Substitutions in a minibinder against 7-cyano-7-deazaguanine synthase

The surface this binder covers is mostly helical, a spread of aromatic and aliphatic side chains interspersed with polar and charged ones. It belongs to 7-cyano-7-deazaguanine synthase from Bacillota, and the 69-residue minibinder meets it with two helices and an N-terminal loop. Nothing here is measured: all structures and binding effects are computational predictions.

Target sequence: MGPFEKLGKIFNLNRSFDMWLINKVFHIVGHKDRKQYLQYPTTFCNASKPYDKENHVVRYHFLQCPNAEFAKKYNLMHVLLLFCNADYWGISQLHGTLIHQGTCGNCDKCDYCIVGSKNPMAKKYEIVKDENGFLVSQKI

Starting binder: QREYEIEEALFLFRLLLVLQQKINRARKNGDEEKFKKYQKAYFAALIFAHNPPEKSPKEIANEILKELQ

Predicted starting complex, target first:
Amino acid sequence: MGPFEKLGKIFNLNRSFDMWLINKVFHIVGHKDRKQYLQYPTTFCNASKPYDKENHVVRYHFLQCPNAEFAKKYNLMHVLLLFCNADYWGISQLHGTLIHQGTCGNCDKCDYCIVGSKNPMAKKYEIVKDENGFLVSQKI
Amino acid sequence: QREYEIEEALFLFRLLLVLQQKINRARKNGDEEKFKKYQKAYFAALIFAHNPPEKSPKEIANEILKELQ
């Protein structure tokens, strides 16, 4: 048993079981978002889609992001950029690819799409920087 | 309703960024206990950010960080 099996909680999103597990993590967080939104309507407005088991795609969406709302209120969009752009790196650490065309910082919604990096869907997009420094995914 | 001064808002936003980084690291490492703990702290900080109490952001951060110990 190698040392990485002791760390066997590290996700590799190219493995279908790990995609299913990360989907459950996002679902649990999304459930908490919806409960919190009922009491605090300035928090995440979660609009995530059901897990696409056939294609192994997580669609984790928001119609309202409290980080974006806070940044807009206090004119801190340069800090919000760090939040949003870091998600590309965070998903890459799981051997996954984050695909989104916008966030609540530069668009009307956050439309995160998460796949394993070997998934053919990941090859259809490139990361580009918009005029304000936000990274987005552009279809090739 | 009270609003933060810009320096106070920046402090709180940096706290949120640090907590998000801790959540991401816990997820990467598969550390479910830290993931849940930092997620809870992150949500608490979001509520304070959007519902300013009469406390300073430094007092807010101390309360949140105390709960992490």
């Amino acid at each position: 048993m190698g040392p990485f099996e002791k760390l066997g909680k590290i996700f590799n999103l190219n493995r279908s079981f790990d995609m299913w597990l990360i989907n459950k993590v996002f679902h649990i967080v999304g459930h908490k978002d919806r409960k919190q939104y009922l009491q605090y309507p300035t928090t995440f407005c979660n609009a995530s889609k059901p897990y696409d088991k056939e294609n192994h795609v997580v669609r984790y969406h928001f119609l309202q992001c409290p980080n974006a709302e806070f940044a807009k209120k206090y004119n801190l969009m340069h800090v919000l950029l760090l939040f949003c752009n870091a998600d590309y790196w965070g998903i890459s650490q799981l051997h996954g690819t984050l695909i989104h065309q916008g966030t609540c910082g530069n668009c009307d919604k956050c439309d995160y799409c998460i796949v394993g990096s070997k998934n053919p869907m990941a090859k259809k997009y490139e990361i580009v920087k918009d005029e304000n420094g936000f990274l987005v995914s552009q279809k090739i | 309703q009270r609003e933060y001064e810009i320096e106070e808002a920046l402090f709180l936003f940096r706290l949120l960024l640090v907590l998000q980084q801790k959540i991401n690291r816990a997820r990467k490492n598969g550390d479910e206990e830290k993931f849940k703990k930092y997620q809870k702290a992150y949500f608490a900080a979001l509520i304070f950010a959007h519902n300013p109490p009469e406390k300073s952001p430094k007092e807010i951060a101390n309360e949140i960080l105390k709960e992490l110990q």

Substitutions always refer to the binder. Each mutant is made from, and compared with, the best design so far, called the parent.

1. Problem: What does Phe13Met/Leu17Phe/Lys28Glu/Leu46Phe do to the starting design? Solution: It is predicted to impair binding severely. In the parent, Phe13 nestles among target Phe70, Leu76, Val79, Leu80 and Phe83. Leu17 meets target Leu82 and Phe83, Lys28 hydrogen-bonds to target Gln93, and Leu46 rests on target Phe44 and Pro66. The mutant has no reliable placement. Losing the enclosed ring is a plausible cause, but the substitutions are not separated.

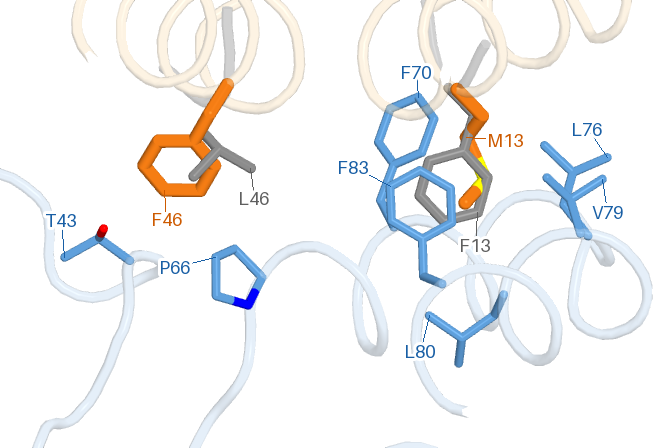
Phe13Met/Leu46Phe near target Pro66, Phe70 and Phe83, with old side chains gray, new ones orange and target residues blue. These views use one predicted model apiece and draw its polar contacts as dashes; the text counts only contacts that most of the models share.

2. Problem: How does Leu16Met, in the first helix, fare? Solution: It is predicted to be very harmful. Leu16 lies against target Phe83, and with methionine no convincing complex emerges. Both are hydrophobic, so leucine's branched shape may matter.

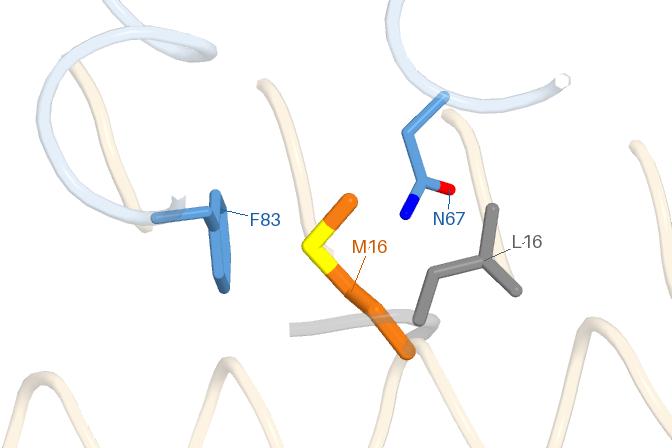
Leu16Met beside target Asn67 and Phe83.

3. Problem: What follows from Gln39Tyr in the second helix? Solution: It is predicted to diminish binding greatly. Gln39 touches target Val29, whereas the mutant's position is uncertain. A rigid ring may not fit where the flexible amide side chain does.

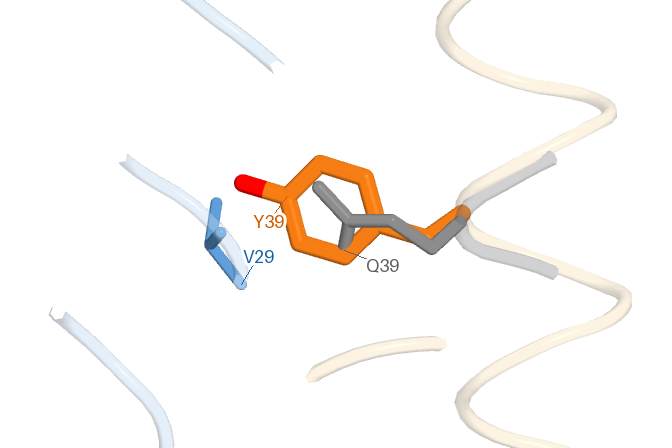
Gln39Tyr, overlaid on the parent's pose, with target Val29.

4. Problem: What about Leu17Phe alone? Solution: This is predicted to improve binding, and the mutant becomes the parent. Like leucine, Phe17 reaches from the first helix to target Leu82 and Phe83, but its broader face probably covers them better. Evidently this substitution alone does not account for the first mutant's result.

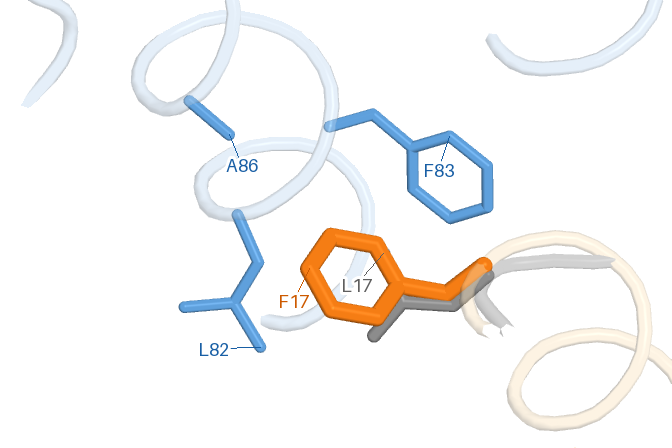
Leu17Phe with target Leu82, Phe83 and Ala86.

5. Problem: How does the N-terminal loop respond to Glu3Leu? Solution: The change is predicted to be strongly harmful. In this parent, Glu3 forms a salt bridge with target Lys73. Leucine cannot pair with that charge, which may explain why the mutant finds no dependable position.

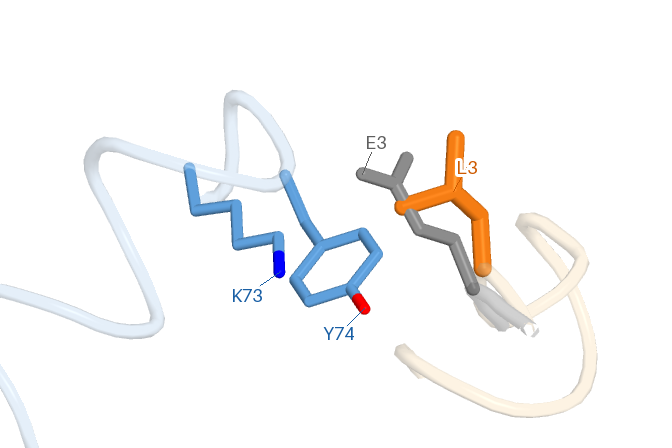
Glu3Leu, overlaid on the parent's pose, with target Lys73 and Tyr74.

6. Problem: Where does Phe17Tyr/Glu32Phe/Phe35Ala/Gln39Lys lead? Solution: It is predicted to impair binding. Tyr17 keeps the same partners, Lys39 trades target Val29 for a salt bridge with target Asp33, and binder Phe43 gains target Thr43. However, position 32 leaves target Phe4, Ala35 gives up target Phe4, Val25 and Val29, and binder Arg27 loses target Ile22. The lost nonpolar contact plausibly outweighs the new charge pair.

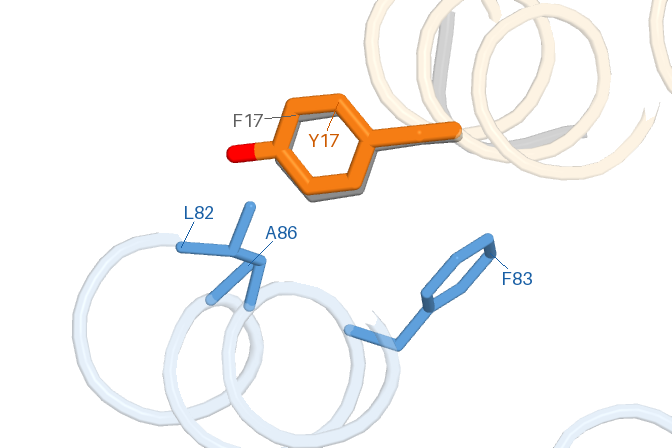
Phe17Tyr with target Leu82, Phe83 and Ala86.

7. Problem: What happens with Ile6Tyr, early in the first helix? Solution: It is predicted to boost binding and is carried forward. Ile6 only grazes target Tyr74, while Tyr6 settles against target Leu76. Binder Tyr4 also gains target Phe70, and binder Leu10 gains target Leu76, suggesting that this whole end sits more snugly.

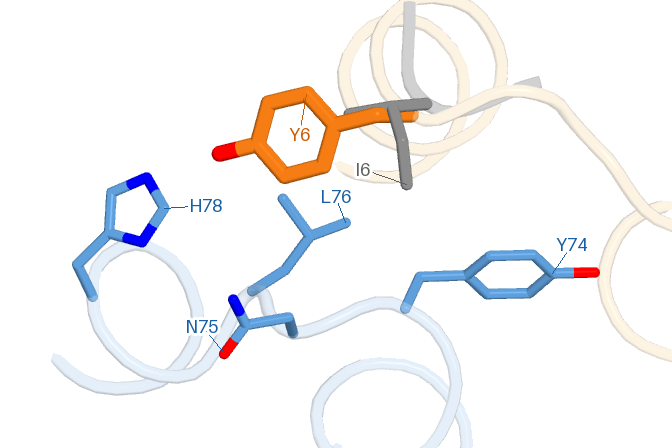
Ile6Tyr among target Tyr74, Asn75, Leu76 and His78.

8. Problem: What is the effect of Tyr6Arg/Leu16Trp/Arg27Gln/Pro52Glu? Solution: The set is predicted to diminish binding sharply. The parent puts Tyr6 on target Leu76, Leu16 on target Phe83 and Arg27 on target Ile22 and Val25, while its loop residue Pro52 brushes target Tyr74. The mutant cannot be placed reliably. New charges beside nonpolar surface, or tryptophan's bulk, could be responsible.

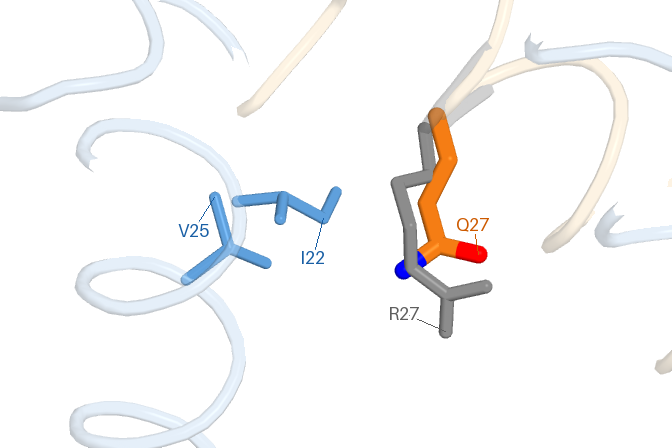
Arg27Gln, overlaid on the parent's pose, with target Ile22 and Val25.

9. Problem: How does the second helix take Glu32Arg/Phe35Val/Gln39Val/Phe43Leu? Solution: The combination is predicted to be very harmful. The parent's Glu32 and Phe35 meet target Phe4, its Phe35 and, faintly, Gln39 meet target Val29, and its Phe43 meets target Gln36 and Tyr40. No clear binding mode remains. Removing two rings may cost packing, and valine is also a poor helix former.

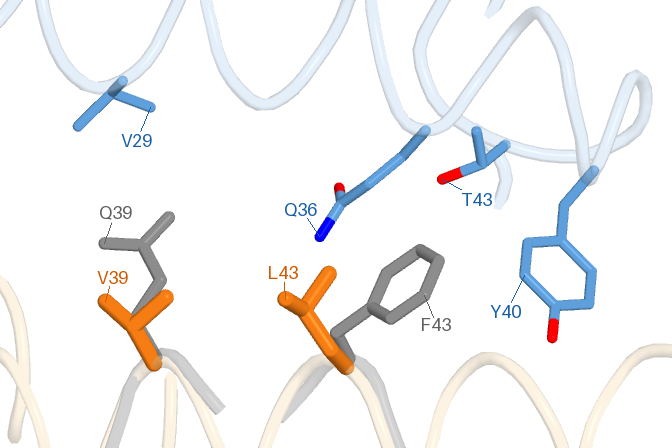
Phe43Leu/Gln39Val, overlaid on the parent's pose, with target Val29, Gln36, Tyr40 and Thr43.

10. Problem: What comes of Tyr6Ile/Phe17Ile/Lys28Glu/Gln39Ser? Solution: It is predicted to impair binding greatly, leaving the complex ill defined. The rings facing target Leu76, Leu82 and Phe83 are gone, as are the lysine that hydrogen-bonds to target Gln93 and the glutamine skimming target Val29. Each ring helps when introduced alone, so their removal probably contributes.

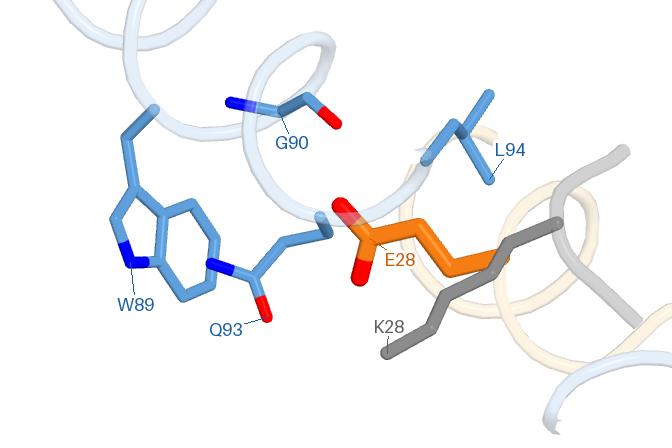
Lys28Glu near target Trp89, Gly90, Gln93 and Leu94.

11. Problem: What does Tyr42Ile do in the second helix? Solution: It is predicted to diminish binding steeply. Tyr42 both leans on target Phe44 and hydrogen-bonds to target Asn67. Isoleucine is shorter and has no hydroxyl, a likely reason the mutant lacks a trustworthy pose.

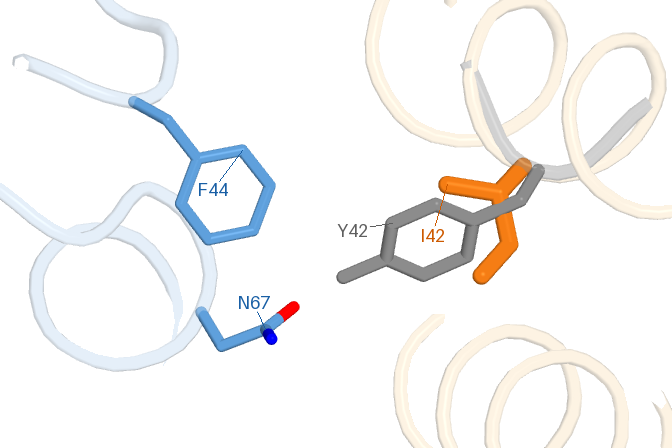
Tyr42Ile, overlaid on the parent's pose, with target Phe44 and Asn67.

12. Problem: How does Gln20Lys/Asn24Phe/Glu32Phe/Leu46Ile compare with the parent? Solution: It is predicted to be helpful, and all four substitutions are kept. Gln20 and Asn24 hardly reach the target, whereas Lys20 lies on target Phe83 and forms a salt bridge with target Asp87, and Phe24 covers target Ala86, Asp87 and Gly90. Ile46 retains target Pro66 and adds target Phe44. Binder Arg27 gains target Leu94 and a hydrogen bond to the target's Gly90 backbone, and binder Glu3 regains its bridge to target Lys73, although positions 32 and 35 lose target Phe4. Fuller coverage by the first helix may explain the gain, but no single substitution can claim it.

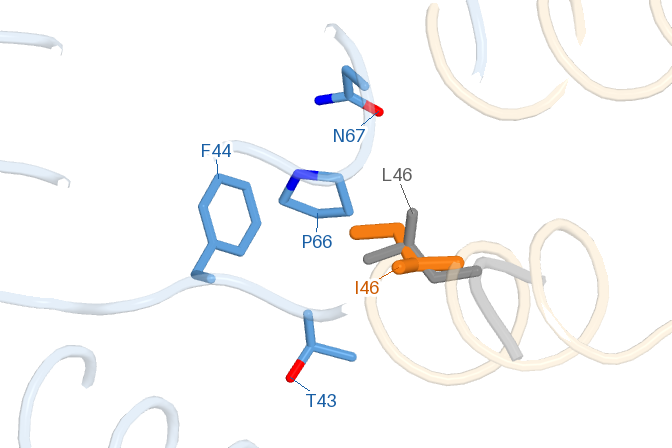
Leu46Ile with target Thr43, Phe44, Pro66 and Asn67.

13. Problem: What, then, does Lys20Leu do? Solution: It is predicted to be harmless but no improvement, so the parent stays. Leu20 keeps the contact with target Phe83 and loses the salt bridge to target Asp87. Either the bridge adds little or leucine's nonpolar packing compensates.

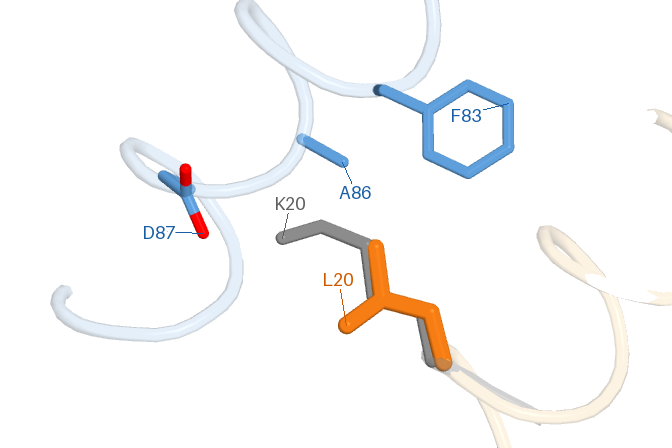
Lys20Leu with target Phe83, Ala86 and Asp87.

14. Problem: How does Ala9Gly/Leu16Met/Tyr42Val/His50Ala turn out? Solution: It is predicted to be severely harmful, with no credible bound arrangement. In the parent, Ala9 sits against target Phe70 and Tyr74, Leu16 against target Phe83, and Tyr42 against target Phe44 and Asn67. His50 contacts target Thr42, Glu69 and Phe70 and hydrogen-bonds to the target's Pro66 backbone. Leu16Met, damaging alone in the starting design, might suffice, but two hydrogen-bonding side chains also go and glycine can loosen a helix.

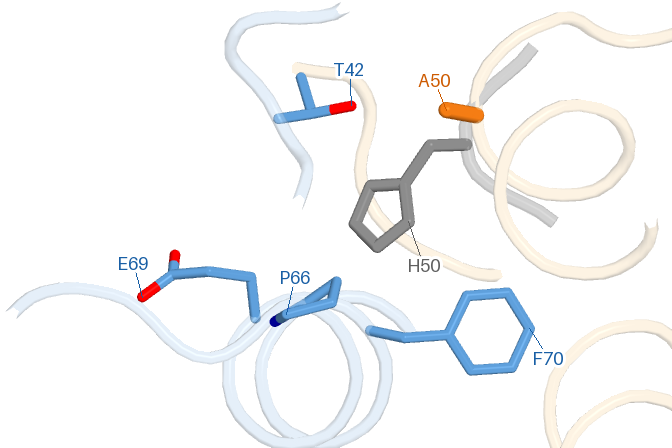
His50Ala, overlaid on the parent's pose, with target Thr42, Pro66, Glu69 and Phe70.

15. Problem: What about Asn29Glu, at the end of the first helix? Solution: It is predicted to be neutral and is not kept. Asn29 just brushes target Lys9, and Glu29 only skims target Gly8 and Lys9, while binder Phe43 picks up target Lys32. No salt bridge forms, perhaps because the position is too peripheral.

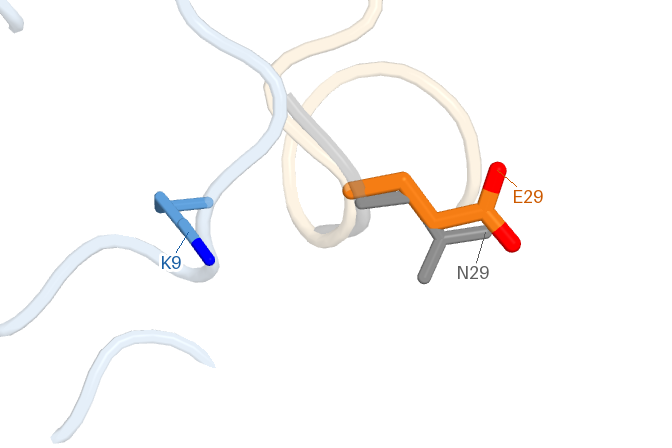
Asn29Glu near target Lys9.

16. Problem: What results from Ala9Val/Phe13Val/Gly30Glu/Phe35Thr? Solution: Together they are predicted to impair binding drastically. The binder moves, and none of the four new residues holds a steady contact. In the parent, Ala9 and Phe13 engage the patch around target Phe70, Phe35 covers target Val25 and Val29, and the loop's Gly30 grazes target Lys9. Valine may be too large at position 9 and too small at 13, though neither is tested alone.

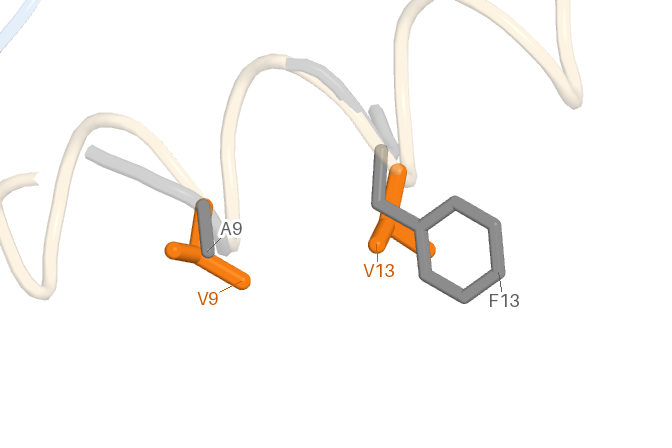
Phe13Val/Ala9Val, with the parent overlaid on the mutant's pose and no target residue drawn.

17. Problem: How does Leu10Gln, in the first helix, behave? Solution: It is predicted to diminish binding greatly. Leu10 rests on target Leu76, but the mutant sits differently, with Gln10 against target Phe83. A polar amide probably suits the original hydrophobic site poorly.

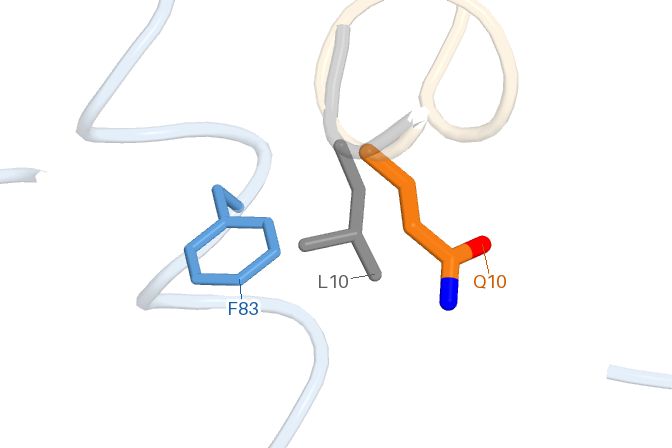
Leu10Gln and target Phe83, with the parent overlaid on the mutant's pose.

The best design is mutant 12, which carries Ile6Tyr/Leu17Phe/Gln20Lys/Asn24Phe/Glu32Phe/Leu46Ile. Together these are predicted to improve binding greatly over the start.

Final binder: QREYEYEEALFLFRLLFVLKQKIFRARKNGDFEKFKKYQKAYFAAIIFAHNPPEKSPKEIANEILKELQ

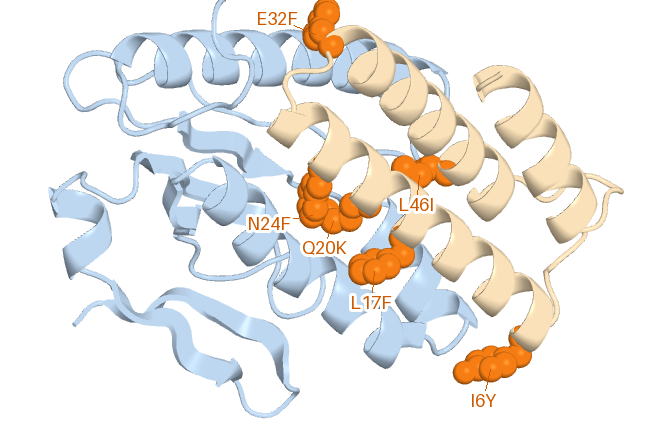
The final complex, with the target pale blue, the binder pale orange and side chains that differ from the start as orange spheres.

What does this target want from a binder? The predictions favor a hydrophobic first-helix face against target Phe70, Tyr74, Leu76, Leu82 and Phe83. Single substitutions support tyrosine at binder position 6, leucine at 10 and 16, and phenylalanine at 17. Small Ala9, enclosed Phe13 and Phe24 over target Ala86 and Gly90 appear suitable too, though that evidence comes from combined changes. Position 20 accepts lysine or leucine, and position 29 asparagine or glutamate.

Elsewhere on the binder, the predictions favor acidic Glu3 opposite target Lys73, glutamine over tyrosine at 39, and Tyr42 with its ring and hydroxyl. Less directly, they support aromatic Phe35 and Phe43 and hydrogen-bonding His50. They disfavor shrinking the interface rings, putting polar groups into the hydrophobic face, and assuming that one nonpolar side chain can stand in for another.